# Mutating a nanobody against ribosomal protein eL18

The target is large ribosomal subunit protein eL18 from an unclassified Candidatus Micrarchaeota.

Target sequence: MVKKGPENIQTRKLAANLEATGRKNKSGLWERVASILNKPSRSRCEVNLDRLDKITKEGDTAVVAGKILGNGALTHKLTIAYWKASASALEKIKASGSKAMTLAEMAEKNPKGSKTILVK

Starting nanobody, numbered sequentially: EVKLVESGGGLVQPGGSLRLSCAASGSISYYLLVGWYRQTPGKQRDLVADITAFGSTEYGDSVKGRFTISRDNTKNTVYLQMNSLKPEDTAVYYCYGFGQNFKDYWGQGTQVTVSS

Co-folded model of the target and the binder:
């Protein structure tokens, strides 16, 4: 498997950040997200909006340990943290009134990972 | 003042061993991630090994099983034990740190040459 340099190091840095957050705050969520990010990228989910909509409810906070793709739509408002998202996914998330942020941003705001749904 | 300083490079025969050291001028615990990269002329720096503050390690495919990274917080030092060295391991080895301020820090580099 051939690794891409800058992208791989950025993922490793993110994982190191989330591991530290999880350890400091005794959060199994962030430790598990860090573990997923340290594995080959095929272990990280690619989830479309229609799947994300199906497994969540109005007001849920979803932590996506992977990439969000733009097929489908959200029918309720979510707070979503992600590793990566397509431009179309981000546009649709914003249009739905949902909040999108990176995993690092979510870990800063919710260091314990409380009341979240892990999508992997 | 944040500074990473490598030592331990040199000339070694194929099959030999070297241990590199990377000393941090401040506390090594400041770094979320520390490690080693290496570079040959005309190429980008490649990951050799890294270690998080909590002991999680990663190795480049070509060195796995031969190199071991370790971290001694009391000495503010990261070590790279290099065994079974090959001519292909010849490179400048750089200490790397990713700080709690999310900035990258690089040492000056130390030459490792594996040759008869």
């Amino acid at each position: 498997m051939v690794k891409k340099g800058p992208e791989n190091i950025q993922t490793r840095k993110l994982a190191a950040n989330l591991e530290a957050t999880g350890r400091k705050n005794k959060s199994g969520l962030w430790e598990r997200v860090a573990s997923i990010l340290n594995k080959p990228s095929r272990s990280r989910c690619e989830v479309n909006l229609d799947r994300l909509d199906k497994i969540t409810k109005e007001g849920d906070t979803a932590v996506v340990a992977g990439k969000i793709l733009g097929n489908g739509a959200l029918t309720h408002k979510l707070t979503i943290a992600y590793w990566k998202a397509s431009a179309s996914a981000l546009e649709k998330i914003k249009a739905s009134g949902s909040k999108a942020m990176t995993l690092a941003e979510m870990a800063e705001k919710n260091p314990k990972g409380s009341k979240t749904i892990l999508v992997k | 003042e944040v500074k990473l300083v490598e030592s331990g490079g040199g000339l070694v025969q194929p099959g030999g061993s070297l241990r590199l050291s990377c000393a941090a001028s401040g506390s090594i615990s400041y770094y979320l991630l520390v490690g080693w990269y290496r570079q040959t002329p005309g190429k980008q720096r490649d990951l050799v090994a890294d270690i998080t503050a909590f002991g999680s390690t990663e190795y480049g495919d070509s060195v796995k099983g031969r190199f071991t990274i370790s971290r001694d917080n009391t000495k503010n030092t990261v070590y790279l034990q290099m065994n079974s060295l090959k001519p292909e391991d010849t490179a400048v080895y750089y200490c790397y740190g990713f700080g709690q301020n999310f900035k990258d820090y690089w040492g000056q580099g130390t030459q490792v040459t594996v040759s008869s």

All structures and outcomes here are computed predictions, not laboratory measurements.

## 1. S56N

Q: Binder Ser56, in CDR2, makes a backbone hydrogen bond to target Arg12. Does S56N improve predicted affinity over the starting template?

A: Yes, predicted affinity is better. Asn56 keeps that bond and adds another to Arg12, probably because its amide reaches farther than a hydroxyl. This mutant becomes the template.

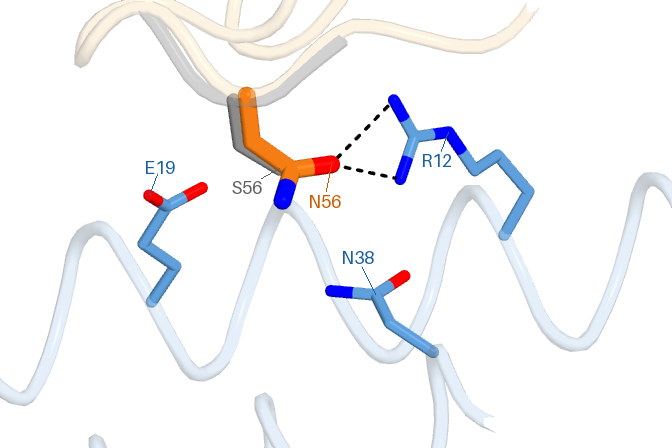
S56N beside target Arg12, Glu19 and Asn38, with the old side chain gray, the new one orange and target residues blue. The close-ups each come from a single predicted structure, whose polar contacts are dashed; the text goes by what most predictions agree on, which may be fewer bonds.

## 2. F54L/F98L/D104Q

Q: Binder Phe54 lies against target Glu19, Ala20 and Arg23. In CDR3, Phe98 touches target Lys13, and Asp104 forms a salt bridge with it. Should I prioritize F54L/F98L/D104Q?

A: No, predicted binding falls sharply, and no reliable complex emerges. Altering two partners of Lys13 may be responsible, though no mutation is isolated.

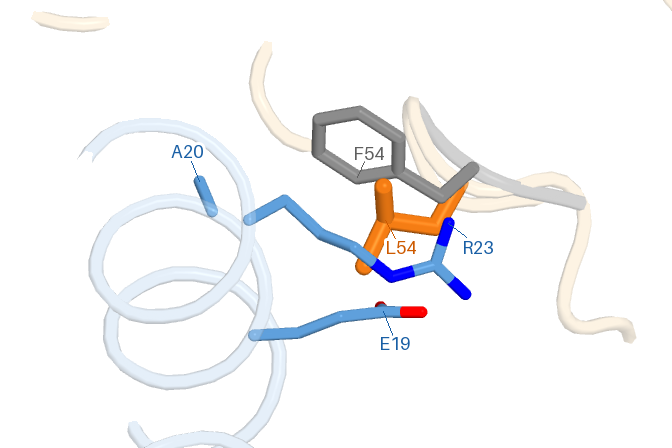
F54L laid onto the template's pose, near target Glu19, Ala20 and Arg23.

## 3. N56D/Y59I

Q: Binder Asn56 hydrogen-bonds to target Arg12, while Tyr59 has no lasting target contact. What is the predicted effect of N56D/Y59I?

A: Unfavourable: modelled binding suffers. Asp56 keeps the backbone bond and forms a salt bridge with Arg12, and Ile59 stays off the target. Another acid near binder Asp50 and Glu58 may crowd negative charge, or losing Tyr59 may be the cost.

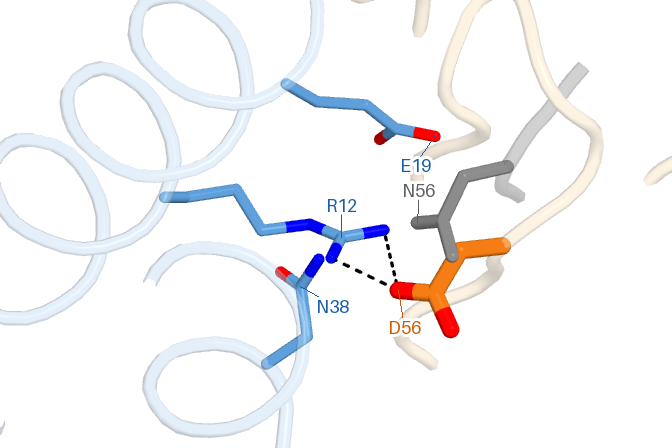
N56D with target Arg12, Glu19 and Asn38.

## 4. V34A/F54G

Q: Binder Val34, in CDR1, makes no steady target contact, and Phe54 covers target Glu19, Ala20 and Arg23. Does V34A/F54G beat the template's predicted affinity?

A: Yes, computed affinity improves. The pose shifts, Gly54 hydrogen-bonds to Glu19 through its backbone, and binder Thr52 settles against target Ala16. Removing the ring plausibly lets CDR2 approach the helix, although Ala34 could help indirectly. Both mutations enter the template.

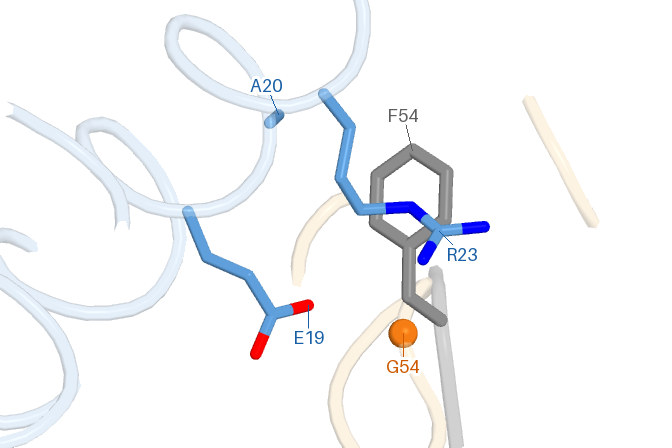
F54G with target Glu19, Ala20 and Arg23.

## 5. G54A/N56T/F102W

Q: Binder Gly54 and Asn56 hydrogen-bond to target Glu19 and Arg12 respectively, and CDR3's Phe102 rests on target Asn17. Is G54A/N56T/F102W worth prioritizing?

A: No, expected binding falls. In a shifted pose, Ala54 touches Glu19 and Arg23 without the backbone bond. Thr56 keeps only the backbone bond to Arg12 and adds a bond to Glu19, while Trp102 spreads over target Leu14, Asn17 and Ala104. The new contacts apparently fail to replace the lost hydrogen bonds.

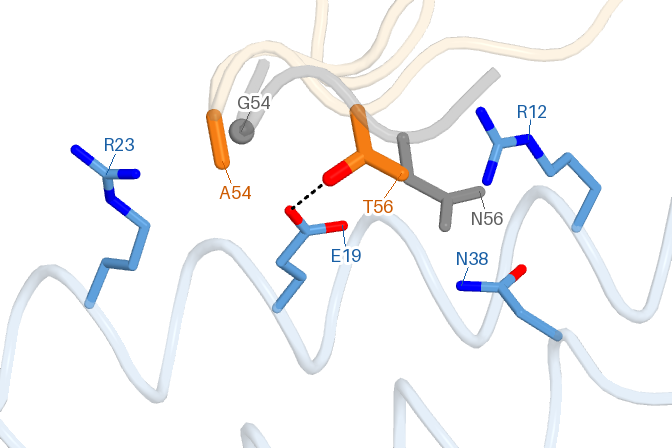
N56T and G54A with target Arg12, Glu19, Arg23 and Asn38.

## 6. L33P/D104G

Q: Binder Leu33, in CDR1, leans on target Arg12, and Asp104 pairs with target Lys13. How does L33P/D104G affect modelled binding?

A: Very unfavourably: the predicted binding mode becomes unreliable. Proline may distort the backbone, and glycine cannot form the salt bridge. Either could account for the loss.

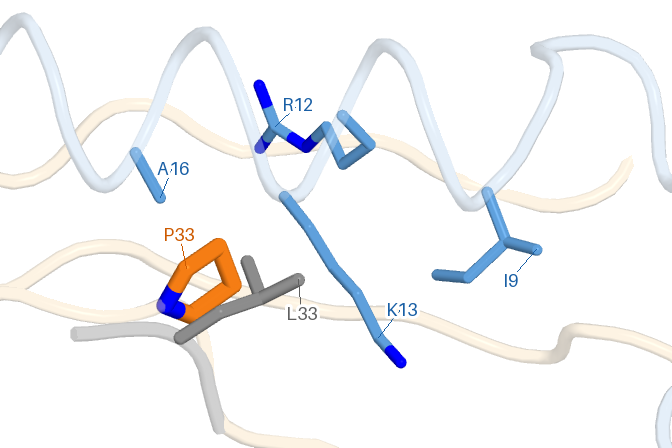
L33P laid onto the template's pose, near target Ile9, Arg12, Lys13 and Ala16.

## 7. L32Y/Y96W/F98D

Q: Binder Leu32 contacts target Ala16 and Asn17, Tyr96 grazes target Lys13, and Phe98 lies against that lysine. Does L32Y/Y96W/F98D give better predicted affinity?

A: No, predicted affinity is far poorer. Tyr32 also reaches target Ala20, and Trp96 touches target Ile9. Trp96, Asp98, Leu33 and Phe102 of the binder all meet Lys13. The lysine's hydrocarbon stem may prefer a ring to an acid at 98, but the mutations cannot be separated.

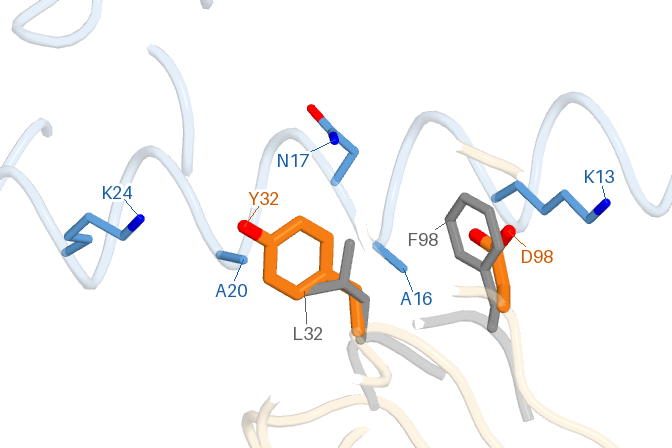
L32Y and F98D with target Lys13, Ala16, Asn17, Ala20 and Lys24.

## 8. N56Y

Q: Binder Asn56 holds target Arg12 through backbone and side-chain hydrogen bonds. Should N56Y be a priority?

A: No, computed binding drops. The pose shifts, and Tyr56 touches target Glu19, Ser35 and Asn38, hydrogen-bonding to Ser35. Only the backbone bond to Arg12 survives, suggesting that the amide's bond is worth more than the ring's wider reach.

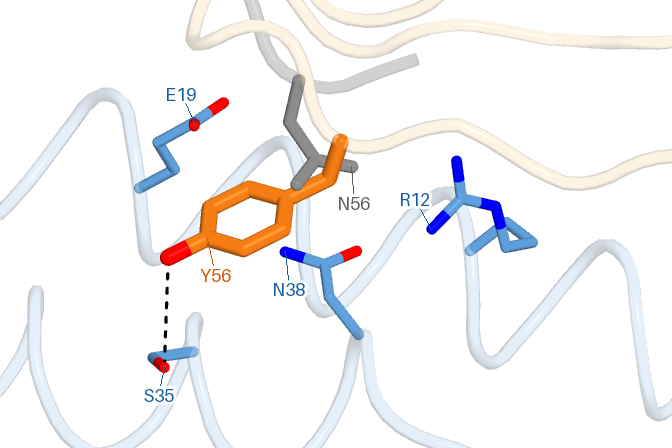
N56Y with target Arg12, Glu19, Ser35 and Asn38.

## 9. E58N

Q: Binder Glu58, in CDR2, forms a salt bridge with target Arg12. What does E58N do to predicted binding?

A: The effect is neutral: predicted binding is about the same. Asn58 touches target Glu7 and Arg12. Binder Asn56 and Tyr96 pick up target Asn38 and Ile9 respectively, while Leu32 leaves target Asn17. The bridge seems dispensable, perhaps because binder Asp50 also pairs with Arg12. The template keeps Glu58.

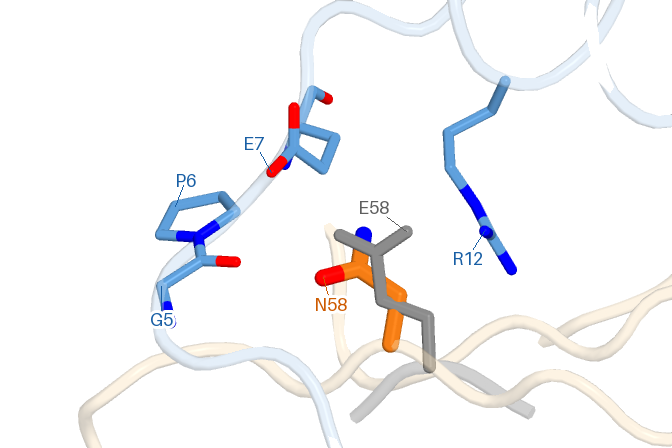
E58N with target Gly5, Pro6, Glu7 and Arg12.

## 10. Y31F/T52S/E58N

Q: Binder Tyr31 has no lasting target contact, Thr52 touches target Ala16 and hydrogen-bonds to target Glu19, and Glu58 pairs with target Arg12. Does Y31F/T52S/E58N raise predicted affinity?

A: Yes, modelled affinity is better. Ser52 keeps the Glu19 bond but leaves Ala16, Asn58 touches Arg12, and Phe31 stays off the target. Binder Leu33 gains target Lys13 and Asn56 gains target Asn38, while Leu32 loses target Asn17. Since E58N alone is neutral, the benefit probably involves Ser52, Phe31 or the combination. All three join the template.

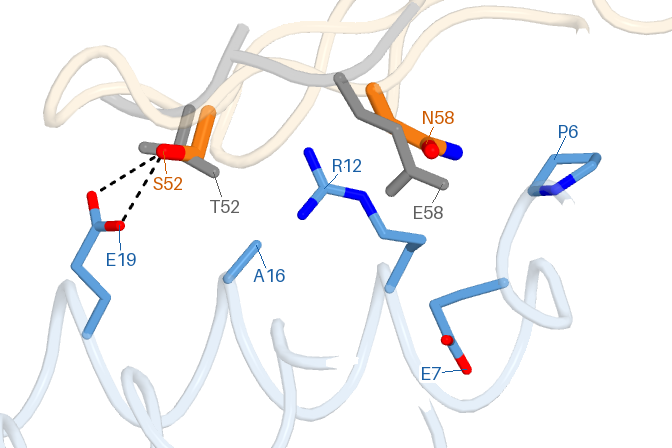
T52S and E58N with target Pro6, Glu7, Arg12, Ala16 and Glu19.

## 11. N58H

Q: Binder Asn58 sits against target Arg12. Should I put N58H forward?

A: No, predicted binding falls. His58 still touches Arg12, but binder Asn56 loses its side-chain bond to it. The stiff ring may disturb the arginine in a way that Glu and Asn do not.

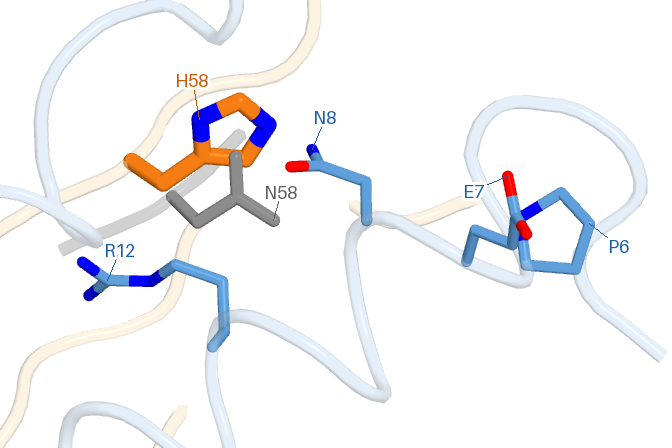
N58H with target Pro6, Glu7, Asn8 and Arg12.

## 12. L33A

Q: Binder Leu33 contacts target Arg12 and Lys13. How would you characterise the predicted effect of L33A?

A: Strongly unfavourable: modelled binding suffers, and no dependable pose is found. A methyl group is probably too short to fill the space against those long side chains. This single mutation marks Leu33 as a likely anchor.

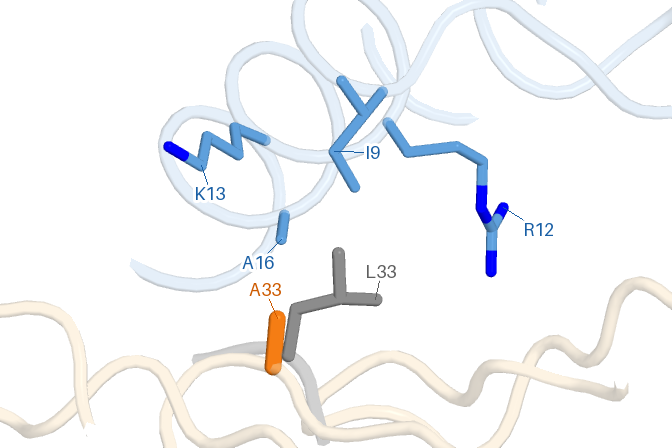
L33A laid onto the template's pose, near target Ile9, Arg12, Lys13 and Ala16.

## 13. L32R

Q: Binder Leu32 only brushes target Ala16, Asn17 and Ala20. Does L32R improve on the template's expected affinity?

A: No, expected affinity is poorer. Arg32 contacts both alanines and hydrogen-bonds to Asn17, but binder Leu33 loses target Lys13. The larger side chain may displace its neighbour, and its charge may suit this basic helix poorly.

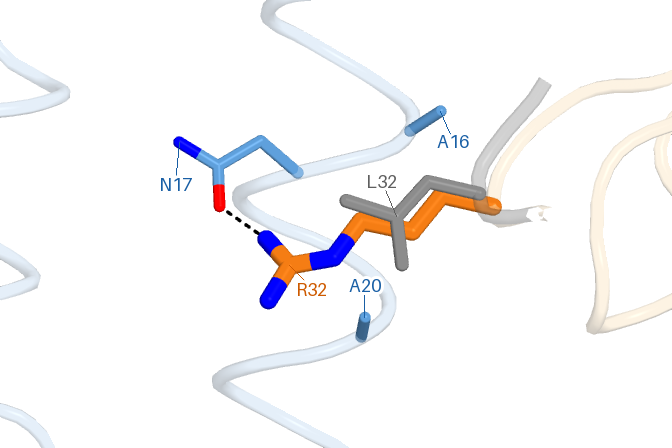
L32R with target Ala16, Asn17 and Ala20.

## 14. T57R/F102N/D104Y

Q: Binder Thr57 skims target Arg12, Phe102 rests on target Asn17, and Asp104 bridges to target Lys13. Does T57R/F102N/D104Y deserve priority?

A: No, predicted binding falls steeply. Arg57 remains peripheral, Asn102 hydrogen-bonds to Asn17, and Tyr104 touches target Ile9. Binder Leu32 gains Asn17, and Leu33 trades Lys13 for target Ala16. A weakened hold on Lys13 is a plausible cause, though not an isolated one.

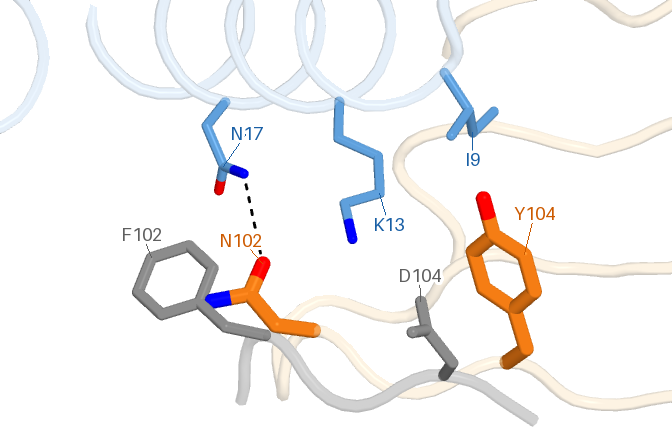
D104Y and F102N with target Ile9, Lys13 and Asn17.

## 15. F98P

Q: Binder Phe98 lies along target Lys13. What is the computed effect of F98P?

A: Strongly unfavourable: computed binding suffers. Pro98 still touches Lys13, but binder Leu33 no longer does, while Leu32 gains target Asn17. Proline offers less surface than an aromatic ring and may also bend CDR3.

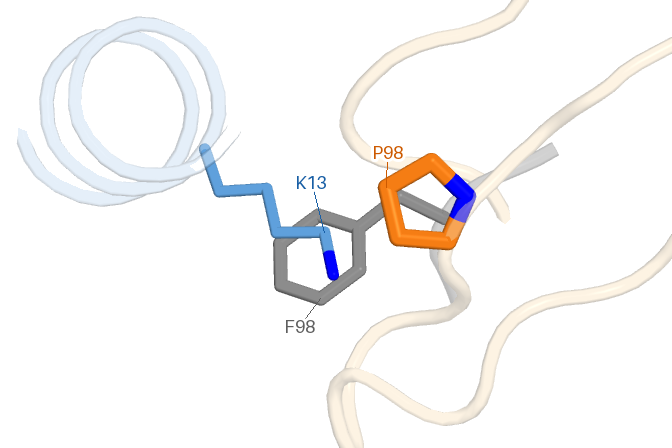
F98P beside target Lys13, with the old binder laid onto the new pose.

## 16. Y96W/F102W

Q: Binder Tyr96 touches target Ile9, and Phe102 touches target Asn17. Does Y96W/F102W give better predicted affinity than the template?

A: No, predicted affinity is poorer. Both tryptophans keep the same partners, while binder Leu32 gains Asn17 and Leu33 gains target Ala16. These contacts do not explain the decline.

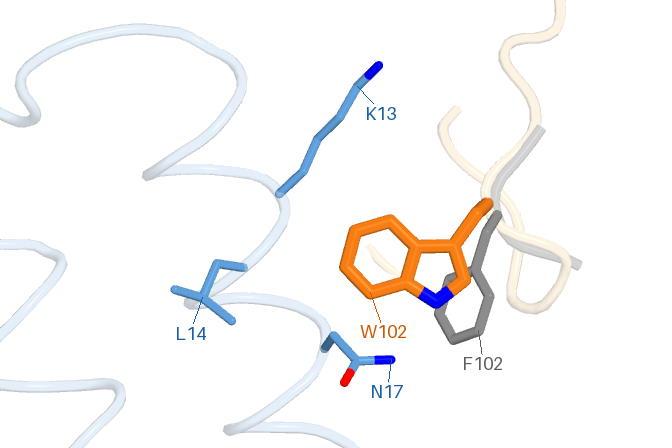
F102W with target Lys13, Leu14 and Asn17.

## What the target wants

The best design is mutant 10, carrying Y31F/V34A/T52S/F54G/S56N/E58N. It is predicted to bind far better than the start, with a confidently modelled interface.

Final sequence: EVKLVESGGGLVQPGGSLRLSCAASGSISYFLLAGWYRQTPGKQRDLVADISAGGNTNYGDSVKGRFTISRDNTKNTVYLQMNSLKPEDTAVYYCYGFGQNFKDYWGQGTQVTVSS

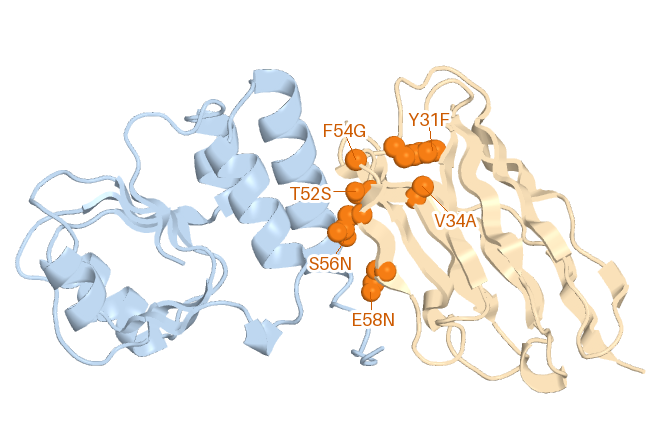
The final complex, with the target pale blue, the binder pale orange and side chains that differ from the start as orange spheres.

The predictions favor a binder built around target Arg12 and Lys13. Binder Leu33 supplies hydrophobic bulk against both. Arg12 takes a salt bridge from Asp50 and hydrogen bonds from the neutral amide and backbone of Asn56, with Asn or Glu tolerated at 58. Lys13 takes the ring of Phe98 and the charge of Asp104, although position 104 is only ever tested alongside other mutations.

Toward target Glu19, the predictions favor small binder residues that hydrogen-bond, Ser52 and Gly54. Binder Tyr96 and Phe102 cover target Ile9 and Asn17, and no mutant with tryptophan at either position improves.

They argue against shrinking binder Leu33, replacing Phe98 or Asp104, and adding bulk at 32, 56 or 58. Extra contacts are a poor bargain in these models when they loosen the hold on Arg12 or Lys13.